The target is a bacterial protein of the acyl carrier protein family, with this sequence: MDDVRARLEQCFLAVFPDLTPAEIPDASPATVEAWDSLANATLVSVIEEEFGVELPMEELAELASFSLLLDHLQSEPNVR

The site is mostly helical and combines nonpolar side chains with a cluster of glutamates. The binder is an antibody Fv, which starts as: VH: QITLKESGPTLVKPTQTLTLTCTFSGFSLSESKGPISWIRQPPGKALEWLASIFRRDNKLYNPSLKSRLTVTKDTSKNQVVLTMTNMDPVDTATYYCARHRIFRGMYWGQGTLVTVSS VL: DIQMTQSPSSLSTSVGDRVTITCRASQDIHSFLAWYQQKPGKAPKLLIYDASTLESGVASRFSGSGSGTDFTFTISSLQPEDVATYFCQQGLALRPTFGQGTKLEIK

Numbering is sequential along each chain, and binder residues are marked VH or VL. All structures and outcomes here come from comparing computed models, and none is measured. Each trial is judged against the baseline, the best design so far.

Trial 1 makes the replacement VH Ile36→Gly, which the model suggests has no effect on binding. Neither residue at this CDR-H1 position makes steady contact with the target, which may be why losing the side chain matters so little. The starting design remains the baseline.

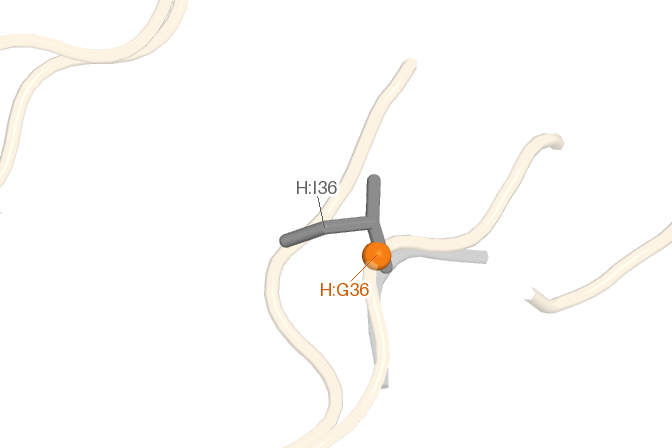
VH Ile36→Gly, with the old side chain gray and the new one orange; target residues, blue in the close-ups, are too distant to appear here. Dashes in these pictures mark polar contacts in a single prediction; the text counts only contacts that most of the models share.

In trial 2, the VH Asn58→Pro variant is predicted to bind about as well as the baseline. In CDR-H2, asparagine rests against target Ala41 and hydrogen-bonds to Thr42. Proline gives up that bond but touches both residues, apparently an even trade. Asparagine stays.

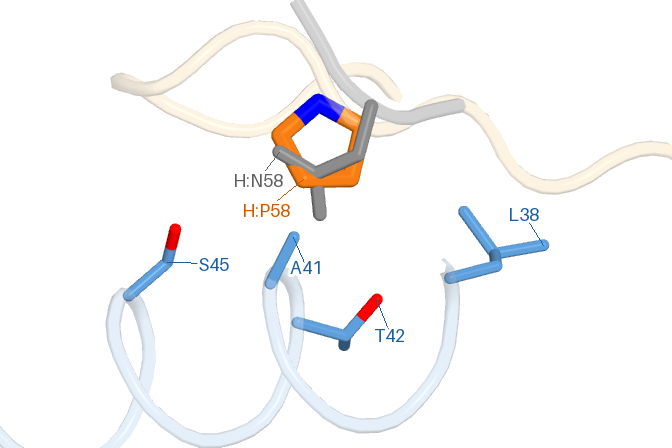
VH Asn58→Pro beside target Leu38, Ala41, Thr42 and Ser45.

Trial 3 tests VH Gly34→Tyr/Phe54→Leu/Arg55→Ala: predicted binding goes down sharply. In the baseline, the glycine backbone hydrogen-bonds to target Glu49, the phenylalanine covers Thr42 and Ser45, and the arginine forms salt bridges with Glu48 and Glu54. The model cannot place the variant reliably, and no single replacement can be blamed. All are discarded.

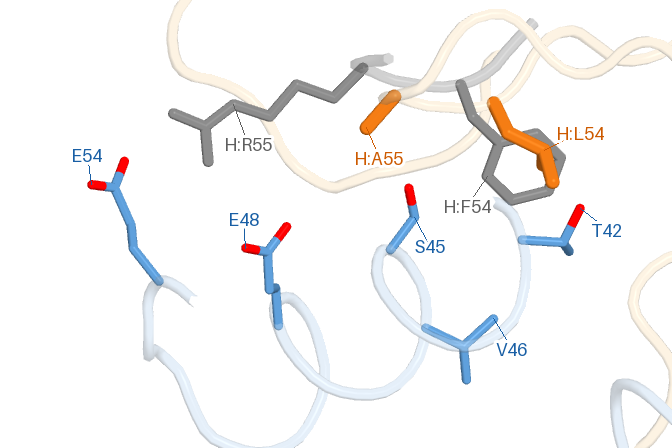
VH Phe54→Leu/Arg55→Ala, overlaid on the baseline pose, near target Thr42, Ser45, Glu48 and Glu54.

In trial 4, the model indicates that VH Arg104→Lys likely leaves binding unchanged. This CDR-H3 arginine pairs with target Glu49 and Glu50 but also lies near the positive charge of target Arg80. Lysine makes no lasting contact, so attraction and repulsion may disappear together. The baseline stands.

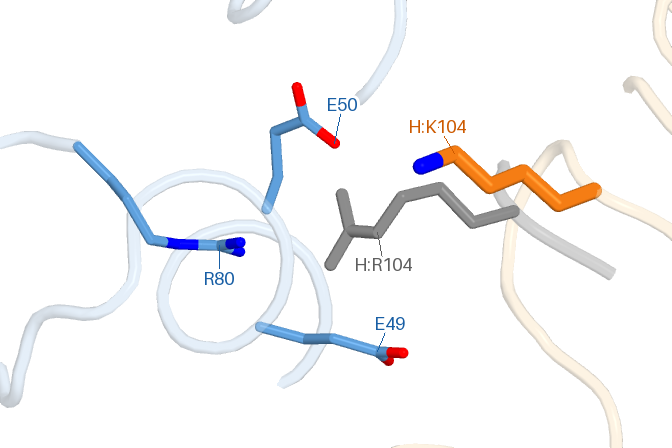
VH Arg104→Lys with target Glu49, Glu50 and Arg80.

The VH Arg56→Leu variant of trial 5 is expected to bind no differently. This CDR-H2 arginine touches target Val44, forms a salt bridge with Glu48 and hydrogen-bonds to the Leu55 backbone. Leucine lies against target Ala41 and Val44, and this nonpolar contact may offset the lost polar bonds. Arginine is retained.

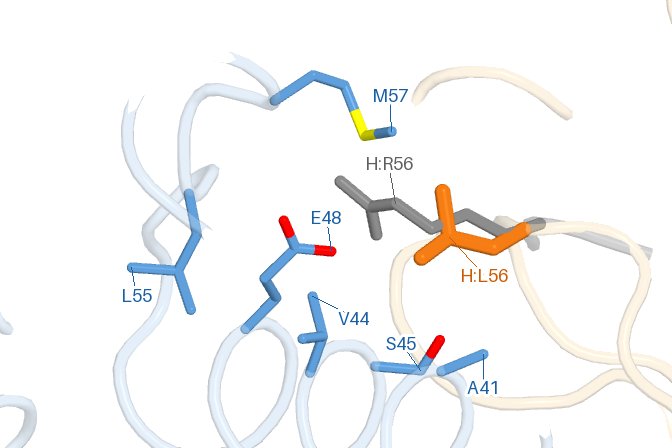
VH Arg56→Leu among target Ala41, Val44, Glu48 and Leu55.

Trial 6 tests VL His30→Arg: predicted binding goes up. In CDR-L1, histidine leans on target Leu13, whereas arginine only grazes Glu9, Gln10 and Leu13. Its positive charge may suit the acidic Glu9. VL Gln27 and Ala93 also gain contact with target Pro17, but they do so in trial 4 without benefit, so the contacts do not fully explain the gain. This variant becomes the baseline.

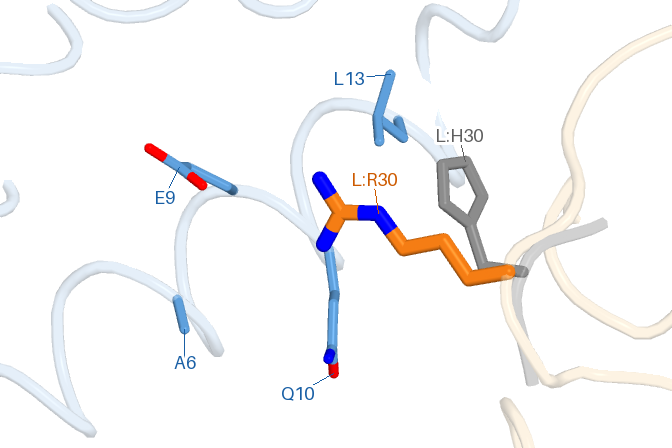
VL His30→Arg beside target Ala6, Glu9, Gln10 and Leu13.

In trial 7, VH Arg55→Asn likely has no effect on binding, according to the model. Salt bridges to target Glu48 and Glu54 give way to hydrogen bonds with Ser45 and Glu48, suggesting that a neutral polar group serves as well as a charge here. The replacement is not carried forward.

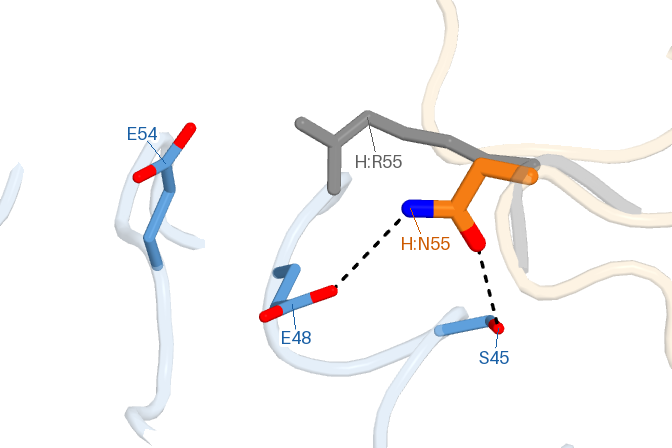
VH Arg55→Asn with target Ser45, Glu48 and Glu54.

The VL Phe32→Ile variant of trial 8 is predicted to bind better. Both side chains meet target Gln10 from CDR-L1, but VH Phe103 now regains contacts with target Cys11 and Glu50 that were lost in trial 6. The smaller isoleucine may leave that ring room to settle. It joins the baseline.

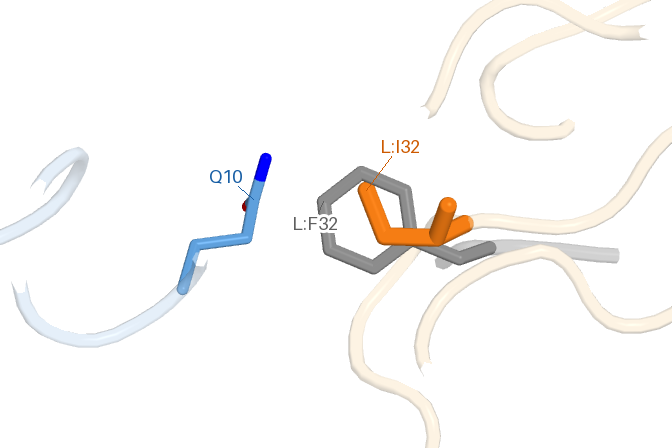
VL Phe32→Ile next to target Gln10.

Trial 9 tests VH Phe103→Tyr: computed binding falls steeply. This CDR-H3 phenylalanine nestles among target Gln10, Cys11, Ala14, Val46 and Glu50. Tyrosine hydrogen-bonds to the backbone of Gln10 and Cys11 but loses Val46 and Glu50, and VH Arg104 loses its salt bridge to target Glu50. The hydroxyl seems to disturb a close fit, costing more than its bonds repay. Phenylalanine stays.

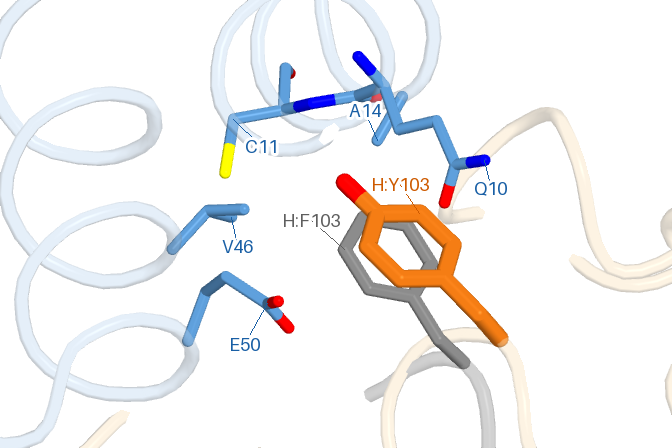
VH Phe103→Tyr among target Gln10, Cys11, Ala14, Val46 and Glu50.

In trial 10, the model suggests that VH Phe54→Leu makes little difference to binding. Leucine keeps target Ser45 but loses Thr42, while neighbouring VH Arg55 gains contact with target Ser45 and Glu48, perhaps compensating. This replacement alone is therefore unlikely to explain trial 3. The baseline is unchanged.

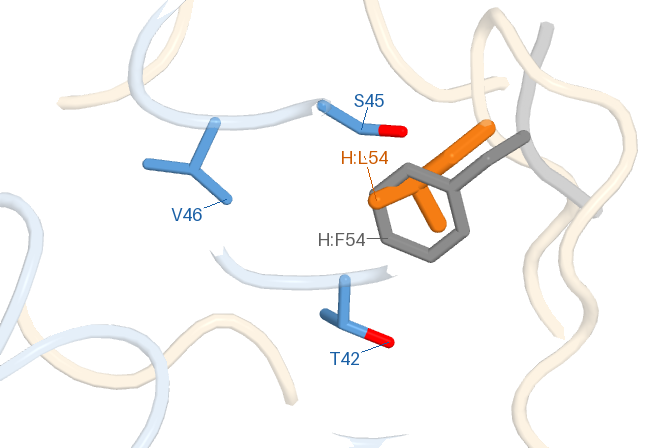
VH Phe54→Leu beside target Thr42, Ser45 and Val46.

The VH Ile102→His variant of trial 11 is expected to bind far worse. From CDR-H3, isoleucine presses against target Val46 and Glu49, whereas histidine meets Glu49 and Glu50. Losing nonpolar contact with the valine is a plausible cause, and isoleucine is kept.

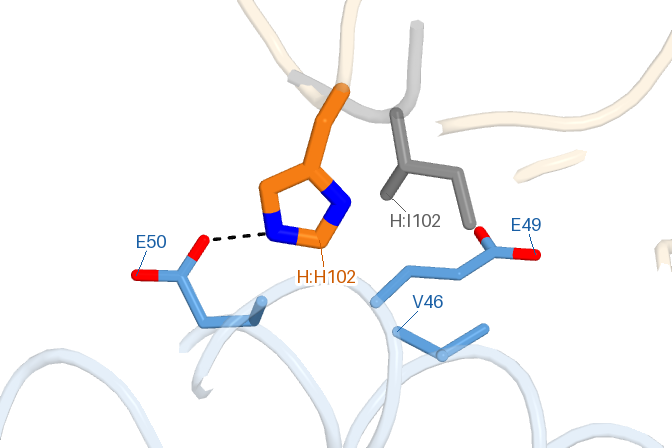
VH Ile102→His with target Val46, Glu49 and Glu50.

Trial 12 tests VH Arg104→Lys/VH Met106→Leu/VL Pro96→Phe: predicted binding rises. The arginine's salt bridge to target Glu50 disappears, and none of the new residues, in CDR-H3 and CDR-L3, touches the target steadily. Target Glu49 now hydrogen-bonds to the backbone of VH Ile102 instead of VH Gly34, so the loops may have shifted. The gain cannot be assigned to one replacement, and all three enter the baseline.

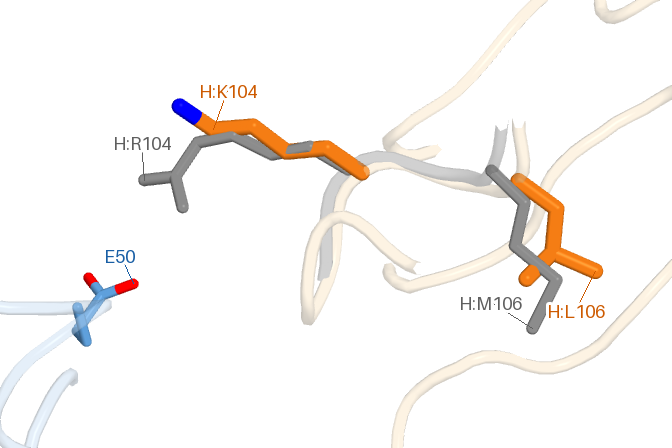
VH Arg104→Lys/Met106→Leu with target Glu50.

In trial 13, the model indicates that VH Phe103→Met likely diminishes binding. Methionine keeps target Gln10 and Cys11 but loses Ala14, Val46 and Glu50. Being nonpolar is apparently not enough, since a slender chain does not span the site as the ring does. The baseline stands.

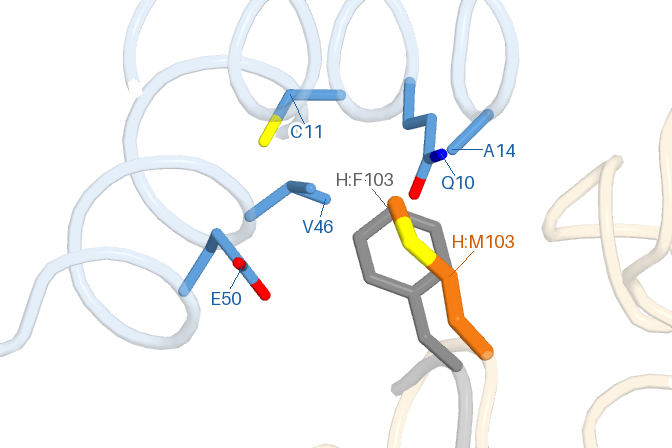
VH Phe103→Met among target Gln10, Cys11, Ala14, Val46 and Glu50.

The VH Arg56→Ser/VH Phe103→Tyr/VL Arg30→Lys variant of trial 14 is predicted to bind much worse. In the baseline, VH Arg56 engages target Val44, Glu48 and Leu55, and VL Arg30 now hydrogen-bonds to the target's Ala6 backbone. The variant's placement is too uncertain to read new contacts. Trial 9 makes tyrosine a suspect, though the others may contribute. None is kept.

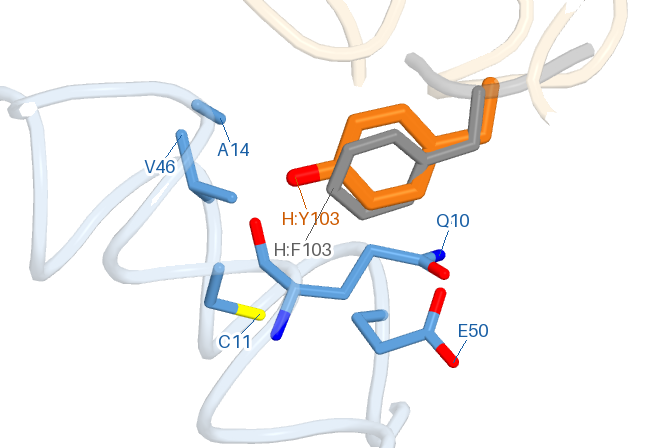
VH Phe103→Tyr, overlaid on the baseline pose, near target Gln10, Cys11, Ala14, Val46 and Glu50.

Trial 15 tests VL Ile32→Ser: modelled binding goes down. Serine only brushes target Gln10, against which isoleucine rests. VH Phe103 also loses target Val46, and VL Arg30 loses its bond to target Ala6. Some nonpolar bulk here seems to support the surrounding contacts, and isoleucine stays.

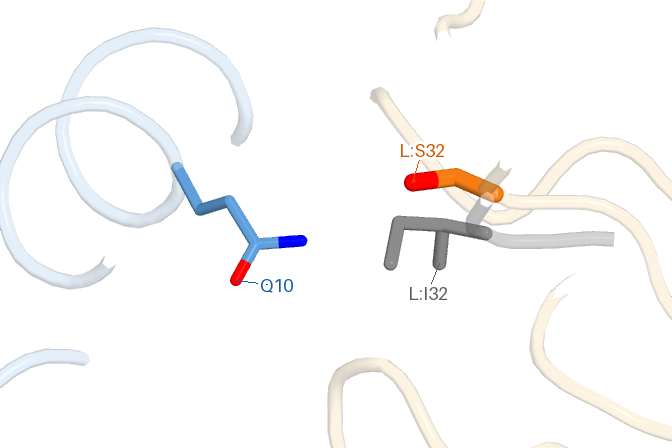
VL Ile32→Ser next to target Gln10.

In trial 16, VH Phe103→Met/VL Arg30→His/VL Ala93→Ile likely weakens binding greatly, according to the model. The set removes the central ring, the arginine bonded to target Ala6 and a small CDR-L3 side chain touching target Pro17. No dependable arrangement emerges for the complex. Trials 6 and 13 argue against the histidine and methionine, while the isoleucine's share is unknown. The set is dropped.

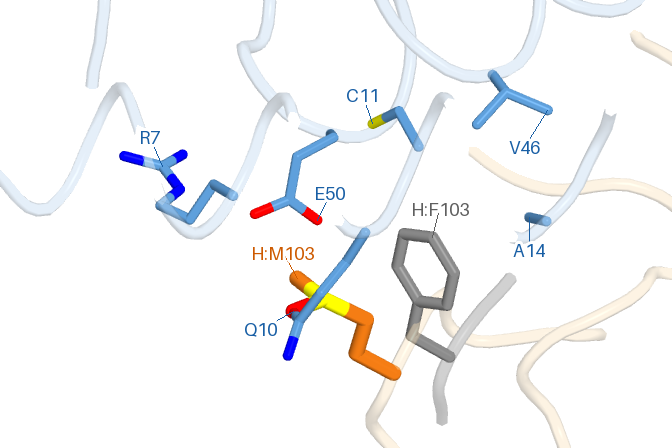
VH Phe103→Met near target Arg7, Gln10, Cys11, Ala14, Val46 and Glu50.

The VH Phe103→His variant of trial 17 is expected to bind far worse. Of the phenylalanine's target partners, histidine retains only Gln10. Its smaller, more polar ring probably suits the surface of Cys11, Ala14 and Val46 poorly. Phenylalanine remains.

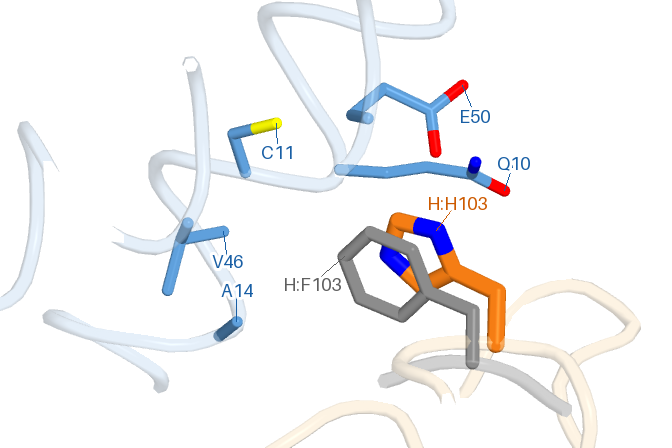
VH Phe103→His among target Gln10, Cys11, Ala14, Val46 and Glu50.

Trial 18 tests VL Leu92→Met: predicted binding declines. This CDR-L3 leucine touches target Gln10 and Leu13, while methionine keeps only Leu13. VH Phe103 also loses target Val46, so the branched side chain may help seat the neighbouring loop. Leucine is retained.

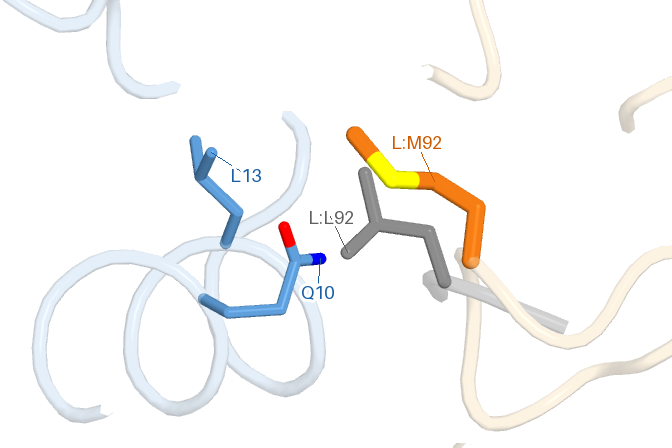
VL Leu92→Met beside target Gln10 and Leu13.

The best design is the trial 12 variant, carrying VH Arg104→Lys/Met106→Leu and VL His30→Arg/Phe32→Ile/Pro96→Phe. Its interface is modelled with confidence, and it is predicted to bind far better than the start. Its sequence is: VH: QITLKESGPTLVKPTQTLTLTCTFSGFSLSESKGPISWIRQPPGKALEWLASIFRRDNKLYNPSLKSRLTVTKDTSKNQVVLTMTNMDPVDTATYYCARHRIFKGLYWGQGTLVTVSS VL: DIQMTQSPSSLSTSVGDRVTITCRASQDIRSILAWYQQKPGKAPKLLIYDASTLESGVASRFSGSGSGTDFTFTISSLQPEDVATYFCQQGLALRFTFGQGTKLEIK

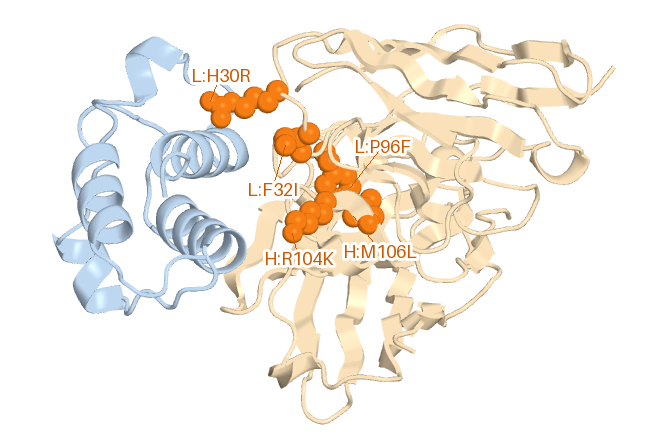
The final complex, with the target pale blue, the binder pale orange and side chains that differ from the start as orange spheres.

Against this target, the predictions favor a closely fitted nonpolar core: VH Phe103 spanning target Gln10, Cys11, Ala14, Val46 and Glu50, with VH Ile102 against Val46 and Glu49. Beside it, they favor branched VL Ile32 and Leu92 at target Gln10, and VL Arg30 reaching the target's Ala6 backbone. VH Lys104, VH Leu106 and VL Phe96 help as a set, seemingly indirectly. CDR-H2 is more permissive, accepting the single replacements tried at VH 54, 55, 56 and 58, even when salt bridges are lost. The predictions argue against tyrosine, histidine or methionine at VH 103, histidine at VH 102, serine at VL 32 and methionine at VL 92.